Substitutions in a nanobody against a bacterial KaiB domain-containing protein

An isoleucine set among the largely polar side chains of a helix marks the site studied here on a bacterial KaiB domain-containing protein. The site extends from that helix to neighboring strands and loops, and the binder is a nanobody (VHH). All structures and binding outcomes described here come from prediction, and none has been measured.

Target sequence: MATYALKLYVTGQTPRSERAIANLQMLCENQLQGQYQLIIVDVLEFPGLAEEEKIIATPTLIKELPPPLRRIIGDLSDSTEVLSGLDIHRFGPSVPGNLADRPQGDA

Starting nanobody: QLQLVESGGGLVQAGGSLRLSCTASGSVNVMGWFRQGPGKEREFVAVIIWGDGITYYVDSVKGRFTISRDNAKNTLYLQMNSLKSEDTAVYYCAAIRYVRGLYIWYWGKGTRVTVSS

Backbone model:
């Protein structure tokens, strides 16, 4: 069973940060079902870490594990977009950039 | 360490109502309810952003459940009306709290709700 290692960067204790966090909580519990470890970091308190990770905007969600490393910028409100952007899928193997592996419609 | 104290679970007949409560021992940024039914995966039920009061619900409970908060009592509520057998589950209170630059995720022990047909 894969455990997803996720890190979310936000800026301050703001409604924008809290909405992104709520969206992530819902996504993780609905789609990853306890198979995740999540760290949520305020860049104002950890500016060195944000610089090392090259965080240029917030919210930024990073999947560190399993490979490949992926990141998504935005409020995380569209769970399908987030899962696709993090290379997380619920149907058999797929390769990045190959739409033929998607079971439904278009991108 | 944030403590979450849940109450209000019990046995109720289908069509009935229950009100769950969860009191937090300190400040919170987001709170919500999650549930795990017999033989099922845990699922999101409802979430409230503590500051602005914006709420989110899973589709299956919309119109039947209402999440709310009482800021003065630091307490989260879930009013559950028109209960169905499918609502039988252990209901968990969850909270996210900001601590020294990190948002930390906390879970209650859960309260059991059984809906008899």
């Amino acid at each position: 069973m894969a455990t997803y290692a996720l890190k979310l960067y936000v800026t301050g204790q703001t409604p924008r940060s809290e909405r992104a966090i709520a969206n992530l909580q819902m996504l993780c519990e609905n789609q990853l079902q306890g198979q995740y470890q999540l760290i949520i970091v305020d860049v104002l308190e950890f500016p060195g870490l944000a610089e090392e990770e090259k965080i240029i905007a917030t919210p930024t969600l990073i999947k560190e594990l399993p490979p490949p490393l992926r990141r998504i910028i935005g409020d995380l409100s569209d769970s399908t977009e987030v899962l696709s952007g993090l290379d997380i899928h619920r149907f058999g193997p797929s390769v990045p950039g190959n739409l033929a592996d998607r079971p439904q419609g278009d991108a | 360490q944030l403590q979450l104290v849940e109450s209000g679970g019990g046995l109720v007949q289908a069509g009935g109502s229950l009100r769950l409560s969860c009191t937090a021992s300190g400040s919170v940024n987001v709170m919500g309810w999650f549930r795990q039914g017999p033989g099922k995966e845990r699922e999101f039920v409802a979430v409230i952003i503590w500051g602005d009061g914006i709420t989110y619900y899973v589709d299956s409970v919309k119109g039947r459940f209402t999440i709310s908060r009482d800021n003065a009592k630091n307490t989260l509520y879930l009013q559950m009306n028109s209960l169905k057998s499918e609502d039988t589950a252990v209901y968990y209170c969850a909270a996210i709290r900001y601590v020294r630059g990190l948002y930390i995720w906390y879970w209650g022990k859960g309260t059991r709700v059984t809906v008899s047909s």

Residues are numbered sequentially along each chain, not by an antibody scheme. In the starting model, the binder's CDR1 and CDR2 loops and adjoining framework face the target helix from E18 to N30, while CDR3 runs along the target strand bearing I40 and D42. Each trial is compared with the parent, the best design up to that point.

1. Y103->M, in CDR3, is predicted to destabilize the complex severely. In the parent, the tyrosine ring lies against target V10, I21 and I40, its hydroxyl hydrogen-bonds to the backbone of target G12, and its main chain pairs with that of I40. With methionine, the binder cannot be placed reliably. A flexible hydrophobic chain apparently does not replace a rigid ring with a polar tip, and Y103 stays.

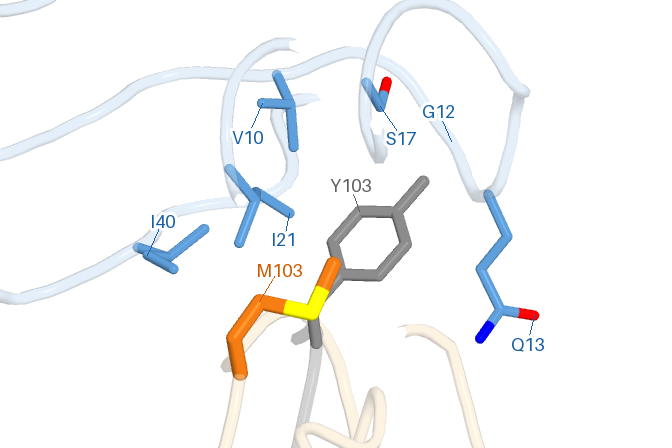
Y103->M near target V10, G12, I21 and I40, with the old side chain in gray, the new one in orange and target residues in blue. Throughout, dashed lines are the polar contacts of just the one model drawn; the text follows the consensus of the predictions, so the two can differ.

2. L102->Q, in CDR3, underperforms in silico. Leucine rests against target V41 and F46, whereas glutamine only grazes target I39, I40 and F46. A polar amide is probably a poor cover for this hydrophobic patch, and the substitution is dropped.

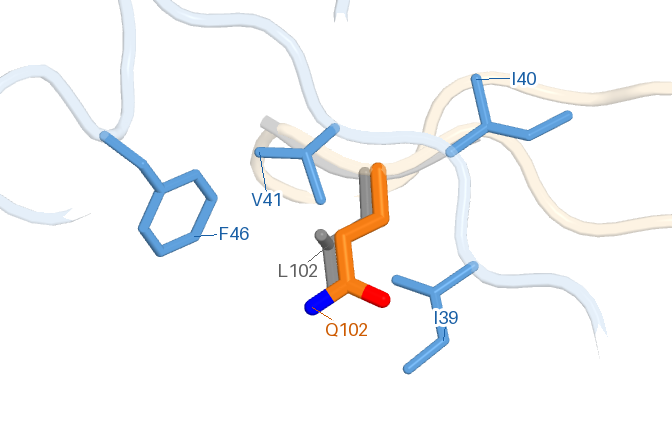
L102->Q with target I39, I40, V41 and F46.

3. G51->H + I54->Q, in CDR2, is strongly disfavored by the calculation. Glycine has only marginal contact with target E18, while histidine hydrogen-bonds to it and leans on target P15. Binder position 54 skims target R19 with either side chain. These contacts do not explain the loss, and neither substitution is kept.

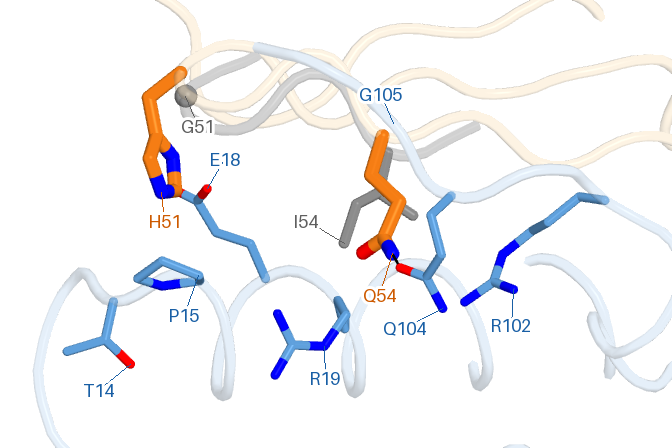
G51->H + I54->Q near target T14, P15, E18 and R19, with the old binder superposed on the new pose.

4. V47->N, in the framework just before CDR2, is predicted to stabilize the complex. Valine sits at the edge of contact with target A22, Q25 and M26, and asparagine forms a hydrogen bond to the backbone of A22. The gain plausibly comes from exchanging a loosely engaged hydrophobic group for an amide that reaches the helix. This variant becomes the parent.

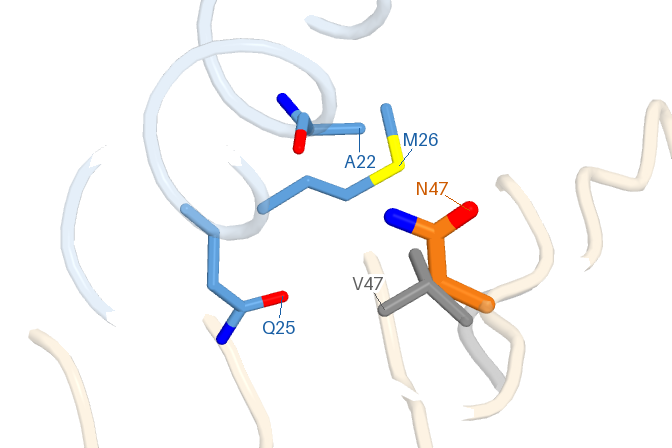
V47->N beside target A22, Q25 and M26.

5. N29->Y, in CDR1, underperforms by a wide margin in silico. The parent's asparagine hydrogen-bonds to target Q13 and E18, linking a loop to the start of the helix. The variant yields no dependable model of the complex. A bulky ring is probably unable to reproduce the geometry of the short amide, and N29 is retained.

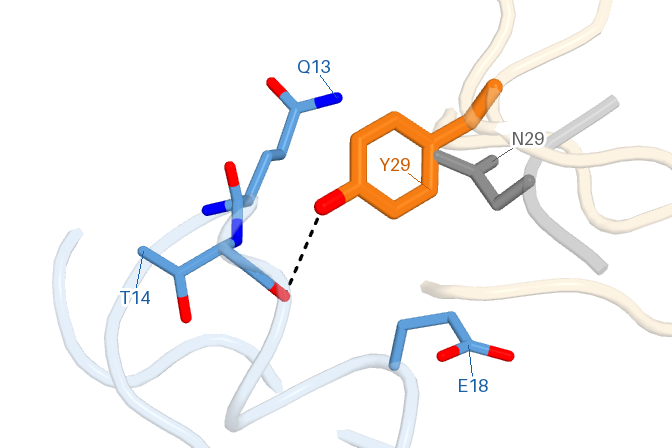
N29->Y with target Q13, T14 and E18.

6. Y103->K is heavily disfavored by the calculation. The tyrosine's contacts with target V10, G12, I21 and I40 give way to an uncertain binding mode. Lysine lacks the ring and would bring a charge onto a mostly hydrophobic surface, either of which could account for the result. The parent is unchanged.

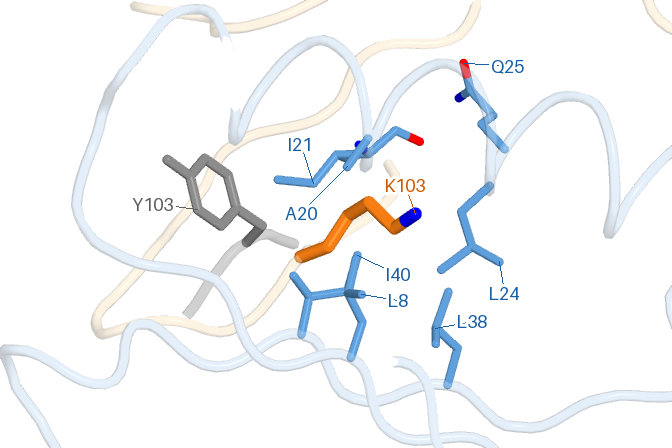
Y103->K superposed on the earlier design's pose, near target L8, I21, L24, L38 and I40.

7. D52->W + Y103->F, in CDR2 and CDR3, is predicted to destabilize the complex greatly. Tryptophan trades the aspartate's salt bridge with target R19 for contact with target P15. Phenylalanine preserves the hydrophobic contacts and the main-chain pairing with target I40, and it also touches target Q13, but it has no hydroxyl to offer target G12. The binder shifts on the target as well. The cost cannot be assigned to either substitution, and both are discarded.

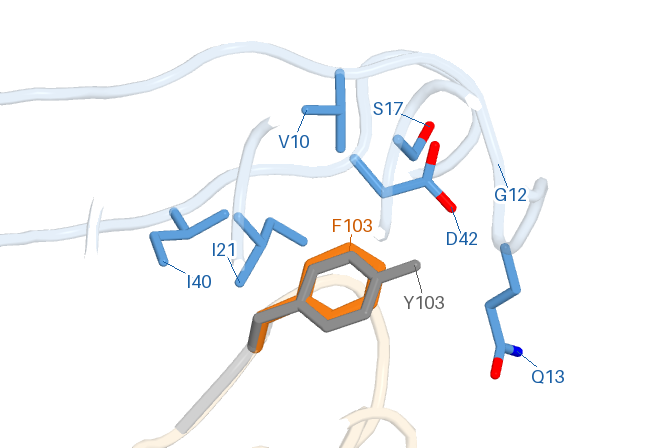
Y103->F among target V10, G12, Q13, I21 and I40.

8. Y103->L underperforms severely in silico. No reliable arrangement replaces the one in which tyrosine spans target V10, G12, I21 and I40. Leucine is shorter, is not flat and has no side-chain hydrogen bond donor. As with methionine, hydrophobicity alone appears insufficient here, and the parent keeps its tyrosine.

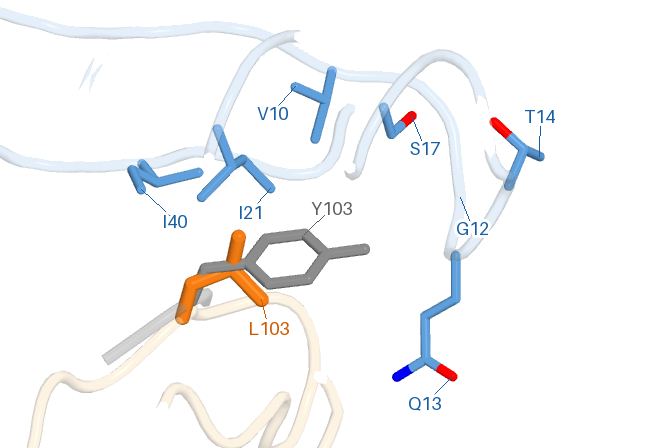
Y103->L with target V10, G12, S17, I21 and I40.

9. I54->V + R100->A, in CDR2 and CDR3, leaves predicted stability essentially unchanged. Valine sits more closely against target R19 than isoleucine does, and binder position 100 only brushes target F46 as either arginine or alanine. Both positions seem peripheral, although opposing effects could cancel. The pair is not carried forward.

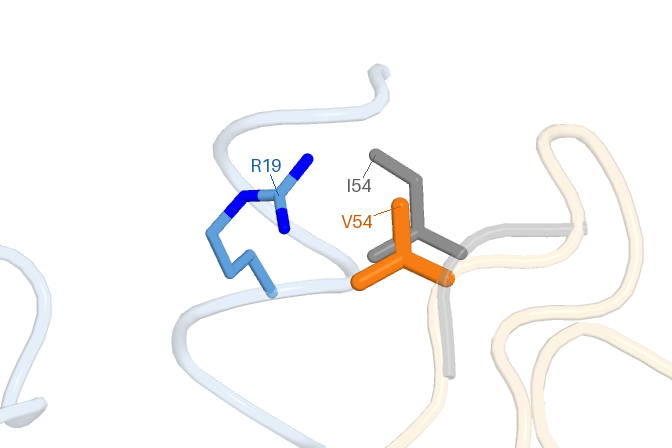
I54->V beside target R19.

10. V30->I + I49->M, in CDR1 and CDR2, is favored by the calculation. Where valine scarcely reaches target E18 and A22, the larger isoleucine settles against them. Methionine keeps the contact of binder position 49 with target E18 but gives up target R19. Elsewhere, binder N29 fits less closely against target E18, binder N47 loses its hydrogen bond to target A22, and the salt bridge from binder D52 to target R19 disappears. Better filling of the space over the helix may outweigh these losses, though neither substitution is tested alone. Both enter the parent.

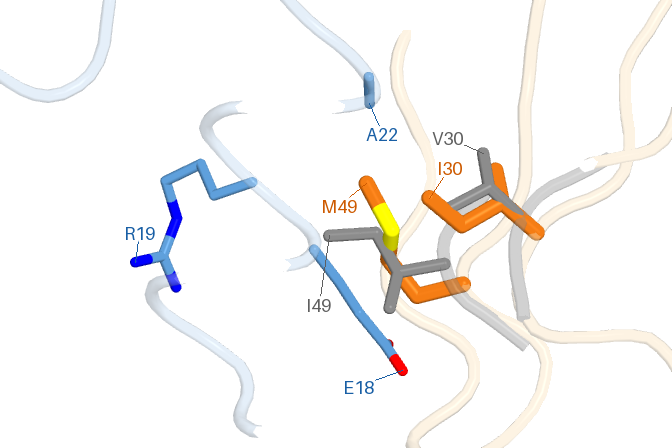
V30->I + I49->M with target E18, R19 and A22.

11. Y98->V, in CDR3, is predicted to destabilize the complex sharply. Tyrosine lies across target Q13 and D42 and hydrogen-bonds to D42. With valine, the model fails to settle on a trustworthy placement. This short, nonpolar side chain probably cannot span the same gap, and it cannot supply the hydrogen bond. Y98 remains.

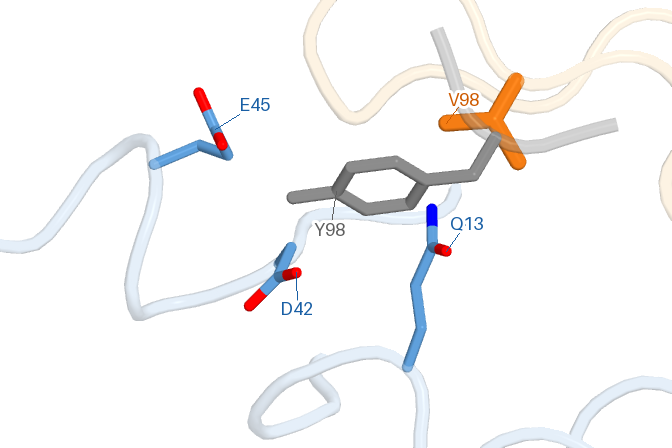
Y98->V near target Q13, D42 and E45.

12. L102->F is about neutral in silico. Phenylalanine maintains leucine's contacts with target V41 and F46 and extends to target I39. Together with the glutamine result, this suggests that the patch prefers a hydrophobic partner but gains little from a larger one. Leucine stays in the parent.

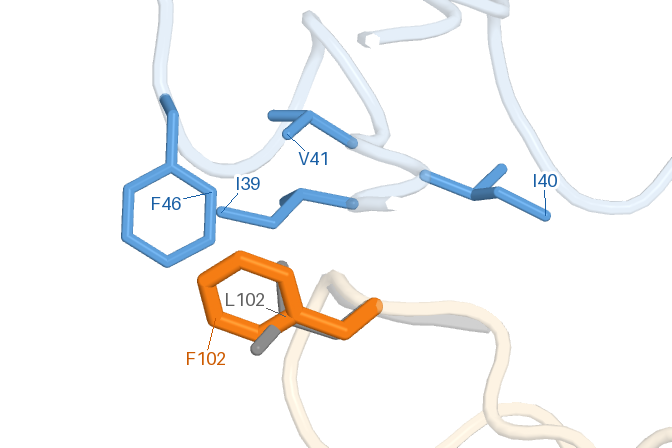
L102->F with target I39, I40, V41 and F46.

13. W105->Q, near the end of CDR3, outperforms the parent in silico. Tryptophan covers target L24, Q25, C28, Y36, L38 and I40, between helix and strand, whereas glutamine simply hydrogen-bonds to Q25. An amide is a natural partner for another amide, but the contacts do not explain why giving up so much packing is favorable. Q105 is carried forward.

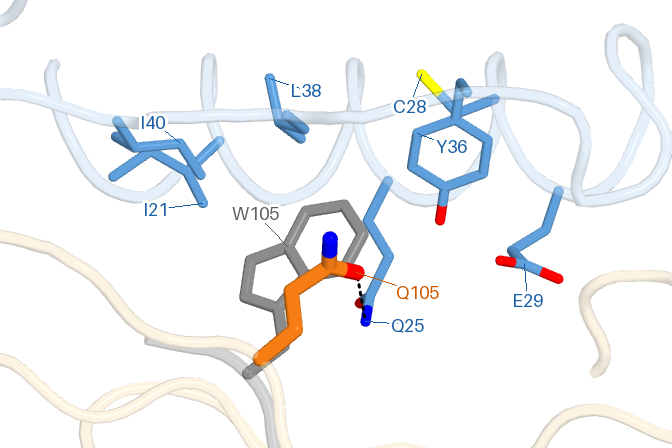
W105->Q among target Q25, C28, Y36, L38 and I40.

14. M49->T + Y98->R is strongly disfavored by the calculation. Methionine contacts target E18 and A22 in the current parent, while threonine contacts target E18 and R19. Arginine stays against target Q13 and D42 and replaces the tyrosine's hydrogen bond with salt bridges to target D42 and E45. The binder moves, so that its N29 presses on target E18 and its N47 hydrogen-bonds to target A22 and Q25. Meanwhile, binder E41 and W107 lose their packing with target Q33 and E29, respectively, and binder F44 loses its backbone hydrogen bond to target N30. The new polar contacts may not repay this loosening at the far end of the helix. The effects of the substitutions cannot be separated, and neither is kept.

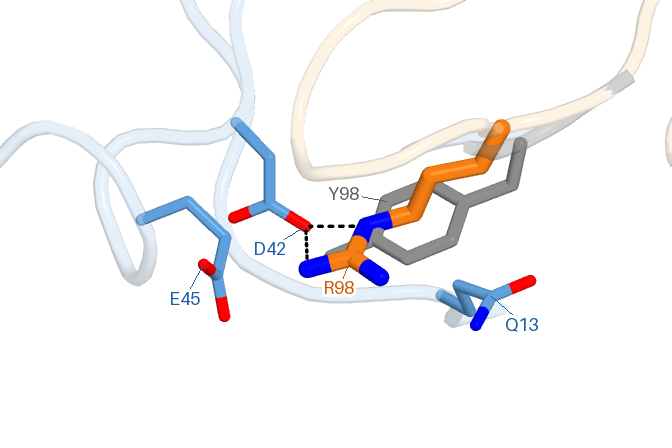
Y98->R with target Q13, D42 and E45.

15. G101->A + Y103->F, both in CDR3, is predicted to destabilize the complex. Alanine preserves glycine's main-chain hydrogen bond with target D42 and adds contact with target E45 and F46, but binder L102 loses its hold on F46. Phenylalanine again keeps the ring contacts and the pairing with target I40 while forfeiting the bond to target G12. That missing bond is a plausible cause, but so is the added methyl group at binder position 101. The parent stands.

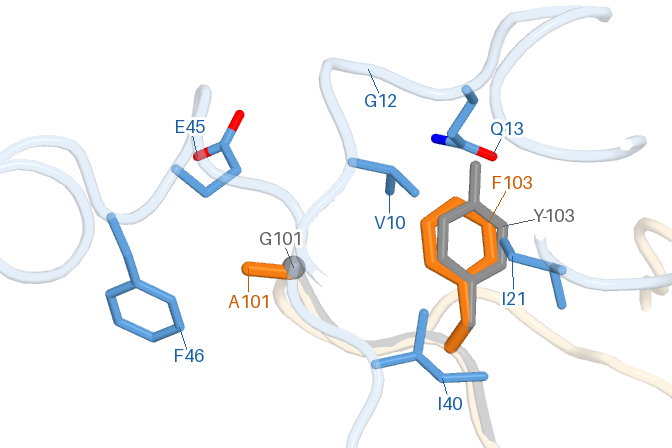
G101->A + Y103->F near target V10, G12, I21, I40, E45 and F46.

16. I96->Y + Y103->I, both in CDR3, underperforms greatly in silico. In the parent, binder I96 rests on target I21 and Q25, sharing I21 with binder Y103. The variant has no credible docked structure. Removal of the ring at position 103 could suffice to explain this, given the earlier trials, so the effect of Y96 is unknown. Neither substitution is adopted.

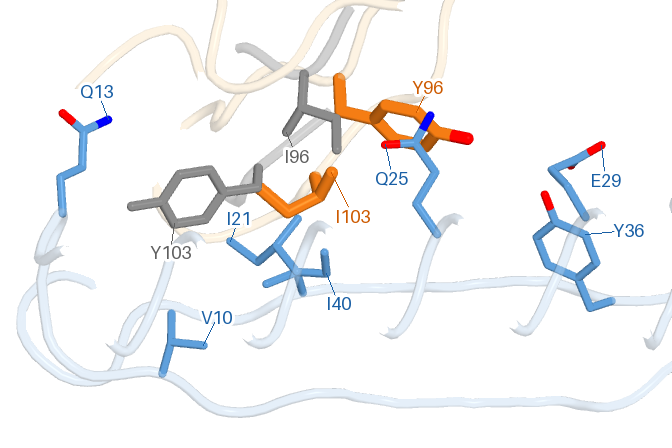
I96->Y + Y103->I with target V10, Q13, I21, Q25 and I40.

The best design is the one from trial 13, which carries V30->I + V47->N + I49->M + W105->Q. The calculation favors it by a large margin over the starting nanobody, and its interface is predicted with confidence.

Final nanobody: QLQLVESGGGLVQAGGSLRLSCTASGSVNIMGWFRQGPGKEREFVANIMWGDGITYYVDSVKGRFTISRDNAKNTLYLQMNSLKSEDTAVYYCAAIRYVRGLYIQYWGKGTRVTVSS

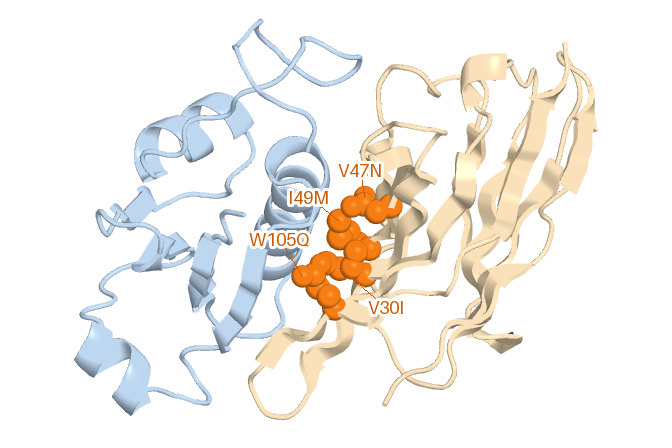
The whole final complex, with the target in pale blue, the binder in pale orange and the side chains that differ from the start as orange spheres.

Against this target, the predictions favor a CDR3 that pairs its backbone, at G101 and Y103, with target D42 and I40. Tyrosine is preferred at binder position 103, where the ring covers target V10, I21 and I40 and the hydroxyl reaches target G12. The models also favor tyrosine at 98 against target Q13 and D42, leucine or phenylalanine at 102 over target V41 and F46, and a small amide at 29 for target Q13 and E18.

Along the helix, the favored binder combines I30 and M49 over target E18 and A22 with Q105 facing target Q25. Asparagine is favored over valine at binder position 47, although its hydrogen bond is absent from the final model. Binder framework residues F34, E41, R42, F44 and W107 engage the target from Q25 to Q33, but their preferences are untested.

The predictions argue against nonaromatic residues at binder position 103, a short aliphatic residue at 98, a large ring at 29 and a polar amide at 102. Phenylalanine at 103, arginine at 98 and bulky residues at 51 or 52 also merit caution, though each is disfavored only in combination with another substitution. Added packing or an extra salt bridge is not in itself a sign of a more stable predicted complex.